Student: What surface does the binder cover? The target is phosphoglycerate mutase from Arthrobacter, with this sequence: MTRHVHADPGARRVIFWRHGRTEWNHAGRFQGQEDIDLDATGREQALRASEVLETRHPAAIISSDLRRAADTAAALAERTGLTVSYDERLRETDAGRWQGLSFAEIDEQFAEDNAAWRGGDPTVRAGGAENRIEVGRRMLAVVTEAVGRIAPAGTLVVVSHGGAIRAALAALMGLPPERWGALAGLSNCHWSEVHEVVDRGDALFSWQLTEHNVGLGSLPAEPIEG

The starting design is an 86-residue minibinder: SKNREFIIKLISDLNKQADEVEKAEDPQEAVEKVVKEWKEKAKNADIDEELKKEASKLLDKLLENFDAEKVQVSFLYAQNQFHGFL

Predicted starting complex, target first:
Amino acid sequence: MTRHVHADPGARRVIFWRHGRTEWNHAGRFQGQEDIDLDATGREQALRASEVLETRHPAAIISSDLRRAADTAAALAERTGLTVSYDERLRETDAGRWQGLSFAEIDEQFAEDNAAWRGGDPTVRAGGAENRIEVGRRMLAVVTEAVGRIAPAGTLVVVSHGGAIRAALAALMGLPPERWGALAGLSNCHWSEVHEVVDRGDALFSWQLTEHNVGLGSLPAEPIEG
Amino acid sequence: SKNREFIIKLISDLNKQADEVEKAEDPQEAVEKVVKEWKEKAKNADIDEELKKEASKLLDKLLENFDAEKVQVSFLYAQNQFHGFL
């Protein structure tokens, strides 16, 4: 019999929403946990995306506490009247010595680690700090807590960062860590959605990816990750 | 529900404990203690008997599949498996 791809009536949904553009996205610099503001384009992106996301009737909004994510989340909070809950576990990868460097500088100064990182080795530590698995574990933990606080059929919006969202999606779907690179990154202010599988306990997976890298088609191309 | 609250607490604590196990002088001994403690907690928790059985099985799998050279991966799999009970 045909498995339902869309949520069952009681299924919760999680929308992962990447923050709008910053000057460092535009310049091709790795931000990590540096607290860089949205640029003018990023603020416009957040306003436009929030119009669409409001129609998804979110029950709750959680966000990284970094300003670019918080300001993106604020656009939706104003439309919905919801209070945003902030959590540092939703931050981008702590990328240590890579933070502030251009992708070219990382390739020059950390060639071996960067090749392994881009090649999908989830155990490589970005700039000597976090690896993708650590990010996925903390994202899974905070999303689990937030999902547990919303009613059946509710929609949670999680405002976060490119690398963190990829890790969260992969962890929620149960992908083997060596396959996490199969998920492409999100553009600035795009979102992805997973639906809870509400089943009699015989399902092989808990969440299905039903939308990936969705957004307003007329927006400029953005770096995928960083 | 009581089942969901237990699973949420377990996943949150395993996330923190992964870092502790990785830093331990003897990670194998550390994970054995983590598993033992959580199996006792599950046994005594106000949760469904089926969840008690499944939690014990998944905790045993964490120990059986534990790789002291890949602590983060071992705990990621465990956290993901428990998330599937939500």

Tutor: Its first and fourth helices lie against a mostly helical patch, running from the target's Ile133 through Arg137 to Gly148 and taking in Ala171, Pro177 and Trp180. Every structure and binding effect here is computed, not measured.

Student: Tell me plainly whether Ile8Val helps or harms binding.

Tutor: Neither, by prediction. In the binder's first helix, Ile8 rests against the target's Thr144, Glu145 and Gly148. Valine, a carbon shorter, keeps only Glu145, so the extra reach seems dispensable. The baseline, our best design so far, stays unchanged.

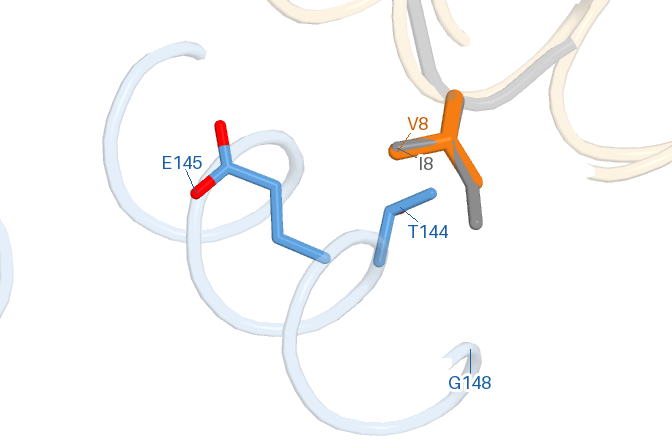
Ile8Val near the target's Thr144, Glu145 and Gly148, with the old side chain gray, the new one orange and target residues blue. In every panel, a dashed line is a polar contact in that particular model; the description keeps to bonds found in a majority of the models.

Student: What's the binding verdict on Phe75Leu?

Tutor: Unfavorable: weaker predicted binding. Phe75, in the fourth helix, only grazes the target's Arg137, yet with leucine the binder has no reliable placement. So faint a contact doesn't explain that; perhaps the ring supports the binder's own fold.

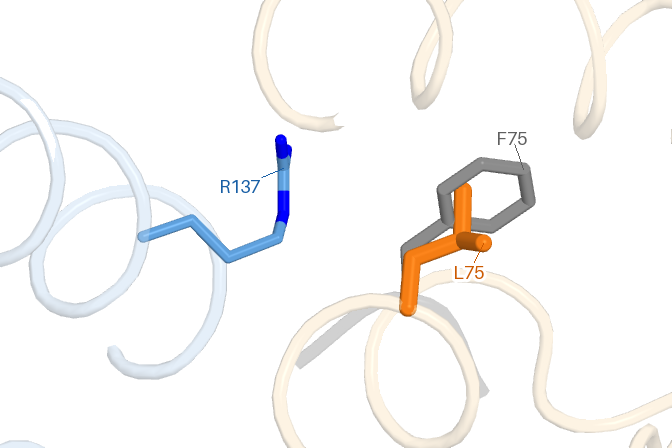
Phe75Leu beside the target's Arg137.

Student: Is Ser74Asn an upgrade over the baseline?

Tutor: Yes, a predicted upgrade, and it becomes the baseline. Neither serine nor asparagine at this fourth-helix position touches the target consistently, so the contacts leave the gain unexplained.

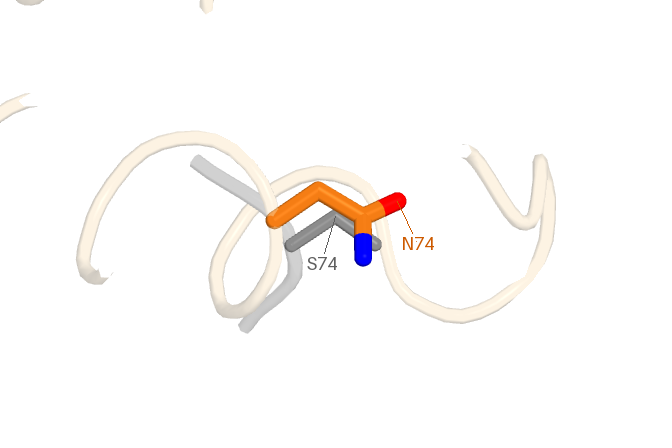
Ser74Asn, with no target residue close enough to draw.

Student: Does Ala18Pro improve binding?

Tutor: No, it's a predicted regression. Ala18, in the first helix, just brushes the target's Arg137, and the proline variant can't be positioned with confidence. Proline lacks the backbone hydrogen that a helix uses for bonding, so it may distort this one.

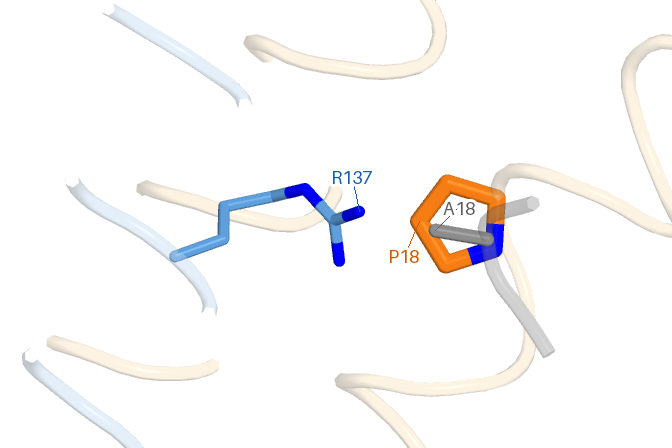
Ala18Pro beside the target's Arg137.

Student: Does Asn15His/Leu76Met help or harm?

Tutor: It harms predicted binding badly. In the first helix, Asn15 hydrogen-bonds to the target's Arg137 and touches Ala141. In the fourth, Leu76 nestles against the target's Ile133, Arg137 and Trp180. No dependable arrangement survives the pair. A bulkier ring or a more flexible chain could spoil the fit, but we can't tell which matters.

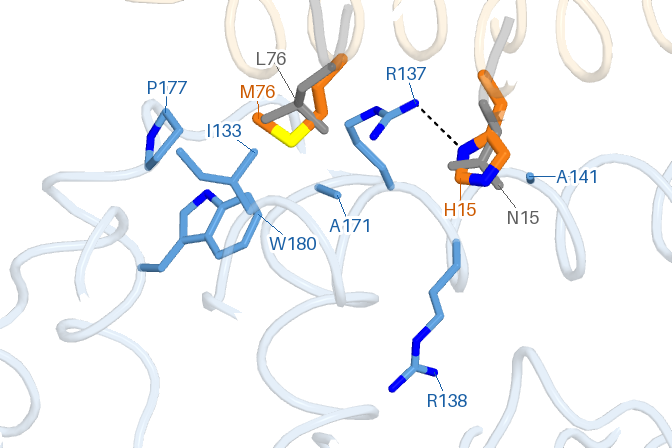
Asn15His/Leu76Met among target residues including Ile133, Arg137, Ala141 and Trp180.

Student: What's the verdict on Ala18Phe?

Tutor: Very unfavorable: much weaker modelled binding. Alanine's light touch on the target's Arg137 gives way to an uncertain complex. There may be no room for a ring, which would be a different problem from proline's effect on the backbone.

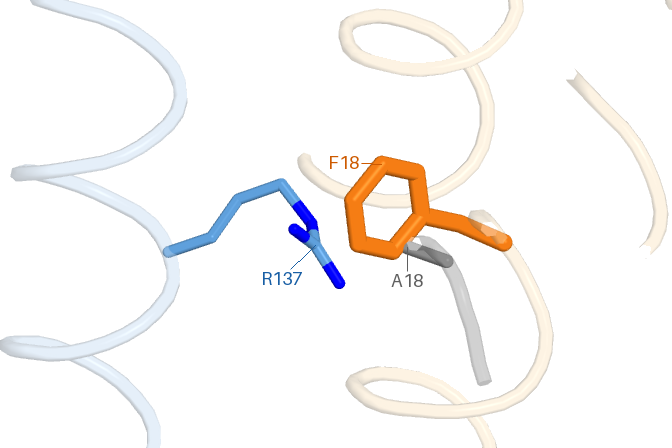
Ala18Phe next to the target's Arg137.

Student: Is Ser12Tyr/Phe75Glu an upgrade?

Tutor: No, a large predicted downgrade. In this baseline, Ser12 of the first helix skims the target's Arg89 and Glu145, while Phe75 skims Arg137. The variant has no trustworthy binding position. Losing the ring at 75 again is suspicious, but the bulky tyrosine could also contribute.

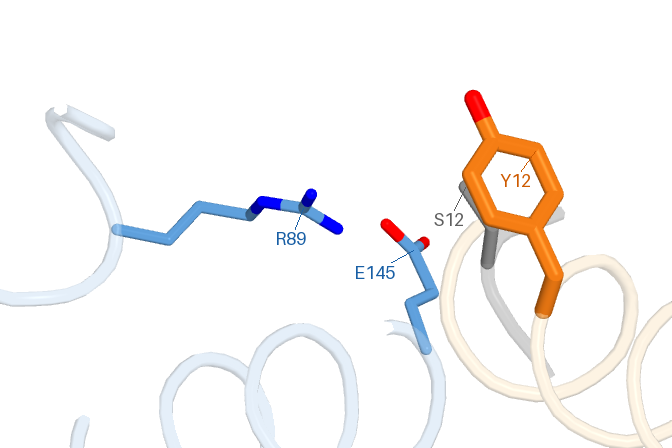
Ser12Tyr near the target's Arg89 and Glu145.

Student: Does Ile11Lys/Gln79Glu represent an improvement?

Tutor: No, a severe regression in predicted binding. Ile11, in the first helix, sits against the target's Ala141 and Thr144. Gln79, in the fourth, lies along the target's Arg137 and hydrogen-bonds to its backbone. After the change, the placement is unclear. Lysine brings charge to a nonpolar contact, and glutamate can't donate a hydrogen bond as glutamine does; either might be costly.

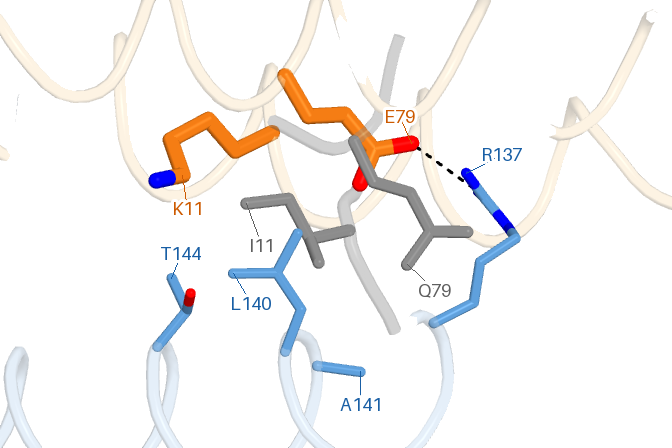
Ile11Lys/Gln79Glu by the target's Arg137, Leu140, Ala141 and Thr144.

Student: Tell me whether Ala18Ser/Leu86Glu helps or harms.

Tutor: It harms, heavily, in the prediction. Ala18 is barely in reach of the target's Arg137, and Leu86, at the binder's tail, leans on the target's Thr144. With both made polar, no convincing complex emerges. Serine suits helices less than alanine does, and glutamate may be repelled by the target's nearby Glu196, but their effects aren't separated.

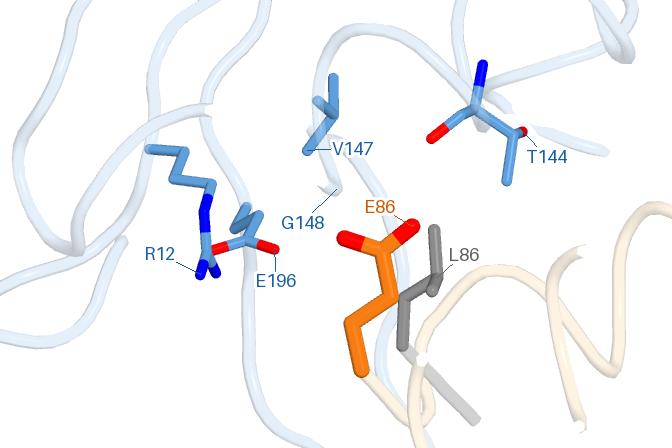
Leu86Glu near the target's Arg12, Thr144, Val147, Gly148 and Glu196.

Student: And the binding verdict on Gln79Gly?

Tutor: Unfavorable: far weaker computed binding, with no well-defined placement. Glycine has no side chain to lie along the target's Arg137 or bond to its backbone, and it tends to loosen helices. This substitution comes alone, so it points directly to position 79 as important.

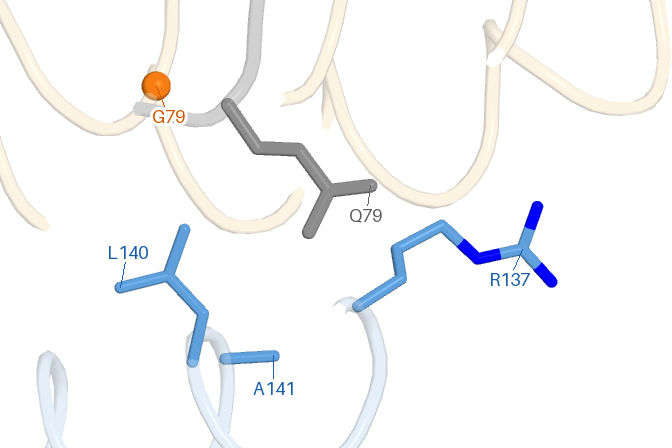
Gln79Gly facing the target's Arg137, Leu140 and Ala141.

Student: Is Asn80Gln an upgrade over the baseline?

Tutor: Yes, it's a predicted upgrade, and we carry it forward. Both amides hydrogen-bond from the fourth helix to the backbone of the target's Ala171. Meanwhile, the binder's Ile8 loses the target's Gly148, and its His83 stops packing against the target's Trp207. The longer side chain may bond more comfortably, though the contacts show no obvious gain.

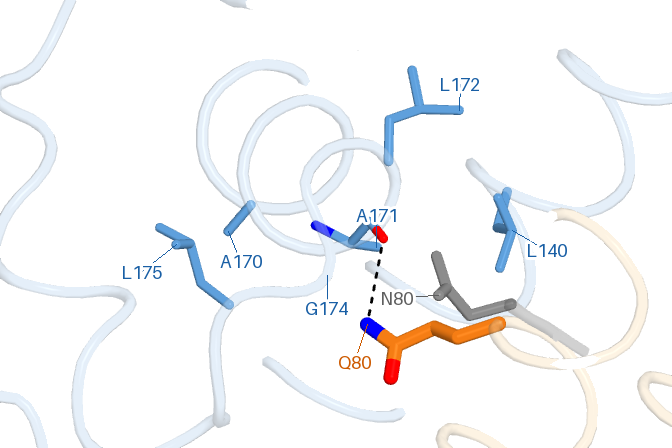
Asn80Gln near the target's Ala171, Leu172, Gly174 and Leu175.

Student: Does Asn15Asp/Gln72Ser improve binding?

Tutor: Yes, a predicted improvement, and both substitutions join the baseline. Asp15 keeps asparagine's packing on the target's Arg137, Arg138 and Ala141, and its own backbone still bonds to Arg137. It gives up a hydrogen bond to the backbone of Arg138, but forms a salt bridge with Arg137.

In the fourth helix, Gln72 touches the target's Ile133 and Glu134 and hydrogen-bonds to Arg137, whereas serine here keeps only Ile133. The binder's Leu86 also leaves the target's Thr144. Pairing opposite charges is a plausible source of the gain, but neither substitution is tested alone.

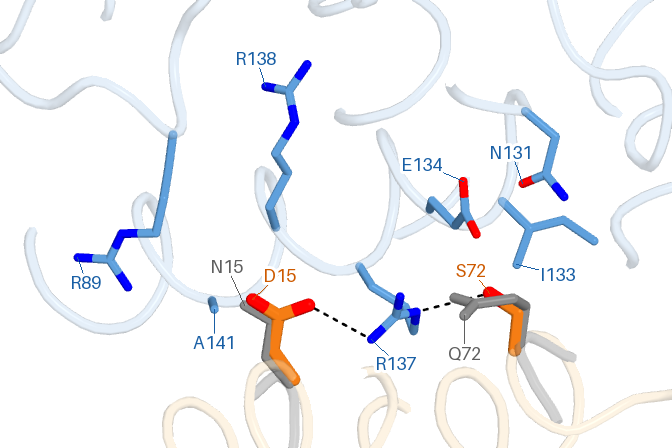
Asn15Asp/Gln72Ser among target residues including Ile133, Glu134, Arg137, Arg138 and Ala141.

Student: Does Gln79Tyr/Gln80Leu help or harm?

Tutor: It harms expected binding greatly. In the baseline, Gln79 lies against the target's Arg137, and Gln80 bonds to the backbone of the target's Ala171. How the variant would sit is unresolved. Leucine's side chain can't make that bond, and tyrosine may crowd the interface, so either could be responsible.

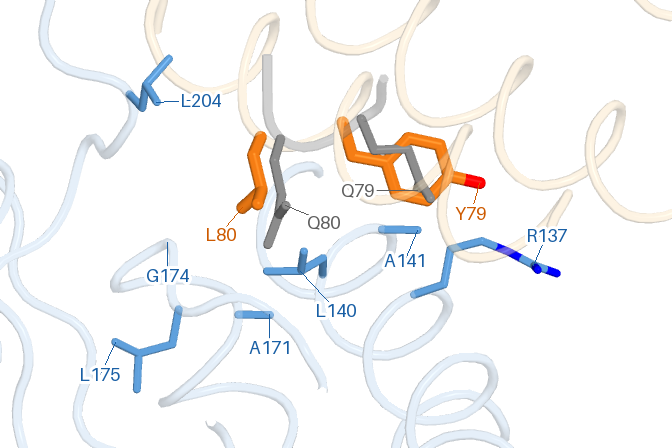
Gln79Tyr/Gln80Leu near target residues including Arg137, Leu140, Ala171 and Leu175.

Student: What's the verdict on Ile8Val/Gln79Leu?

Tutor: Unfavorable: weaker predicted binding. Val8 keeps the target's Glu145 but drops Thr144, and Leu79 trades glutamine's packing on the target's Arg137 for glancing contact with it and Leu140. The binder's Ile11 and Val73 gain the target's Thr144 and Ile133, respectively. However, its Asp15 stops packing on both target arginines, 137 and 138, and its Ser72 leaves Ile133. Since Ile8Val alone is neutral on the starting design, leucine is the likelier cause.

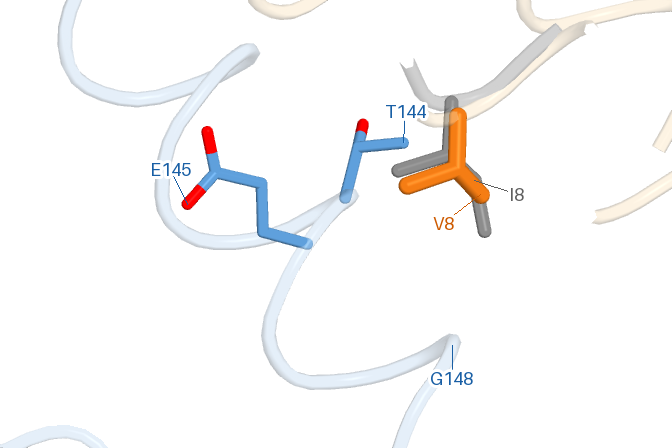
Ile8Val beside the target's Thr144, Glu145 and Gly148.

Student: Is Val73Met/His83Asn an upgrade?

Tutor: Yes, the prediction makes it an upgrade, and it's the new baseline. Both positions are in the fourth helix. Val73 scarcely reaches the target's Ile133, while the longer methionine settles against Ile133 and Pro177, a nonpolar patch that should suit it. His83 packs on the target's Leu140 and Thr144 and hydrogen-bonds to Thr144 and Trp207; asparagine instead bonds to Ser206 and the backbone of Leu172.

The binder's Leu76 also gains the target's Pro177, and its Gln80 gains Gly174 and a bond to the backbone of Leu175. The helix may be seating closer to that loop, though the credit can't be divided.

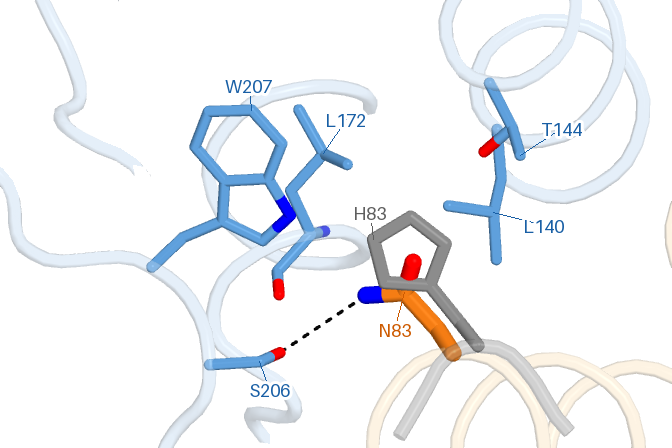
His83Asn among the target's Leu140, Thr144, Leu172, Ser206 and Trp207.

Student: Does Ile8Val/Glu40Lys represent an improvement?

Tutor: No; predicted binding is neither better nor worse, so the baseline stands. This time valine retains isoleucine's contacts with the target's Thr144 and Glu145. Position 40, in the second helix, has no lasting target contact with either charge, which may be why the reversal goes unnoticed.

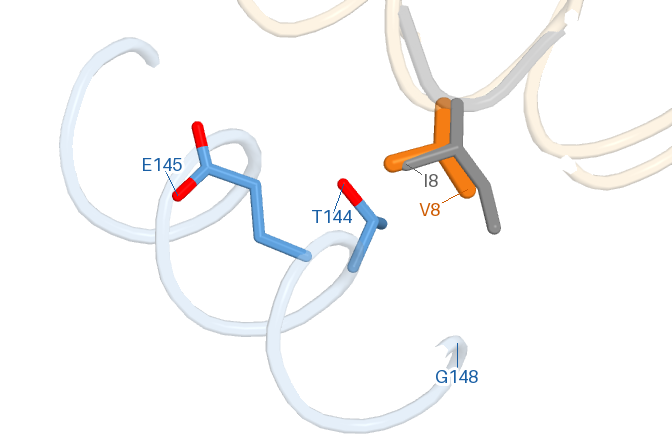
Ile8Val against the target's Thr144, Glu145 and Gly148.

Student: Which design comes out best overall?

Tutor: The one carrying Asn15Asp/Gln72Ser/Val73Met/Ser74Asn/Asn80Gln/His83Asn. Its modelled interface is confident, and its predicted binding is far better than the starting design's.

Its sequence is: SKNREFIIKLISDLDKQADEVEKAEDPQEAVEKVVKEWKEKAKNADIDEELKKEASKLLDKLLENFDAEKVSMNFLYAQQQFNGFL

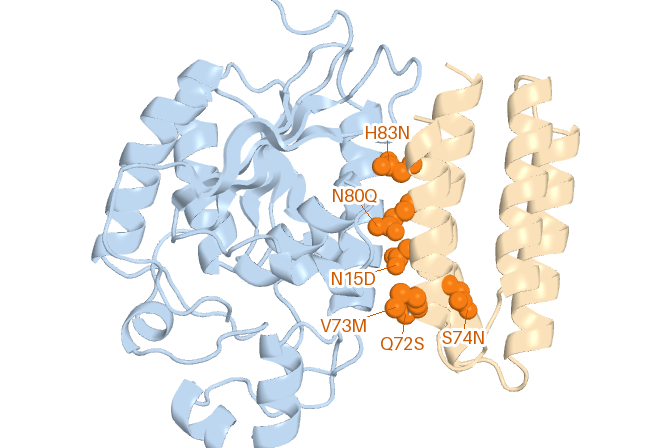
The whole final complex, with the target pale blue, the binder pale orange and side chains that differ from the start as orange spheres.

Student: So what does this target want from a binder?

Tutor: The predictions favor surrounding the target's Arg137. The binder's Asp15 and Asp19 form salt bridges with it, Ser72 hydrogen-bonds to it in the final model, and Ala18, Leu76 and Gln79 pack against it. Next door, they favor nonpolar side chains, with the binder's Met73, Leu76 and Tyr77 together covering the target's Ile133, Pro177 and Trp180. Amides at binder positions 80 and 83 suit the target's backbone around Ala171, Leu172 and Leu175, along with its Ser206.

Toward the edges, the binder's Arg4, Ser12 and Glu22 pair with the target's Glu196, Glu145 and Arg125, respectively, though those pairings aren't tested separately. Binder position 8 accepts isoleucine or valine, and asparagine is favored at 74 for no visible reason.

The predictions argue against replacing the binder's Gln79, putting proline or a bulky ring at 18, or giving up Phe75, even though those last two positions touch the target only lightly in the starting design. Charge at 11 or 86, bulk at 12 or 15, methionine at 76 and leucine at 80 also call for caution, although each appears only in a paired substitution.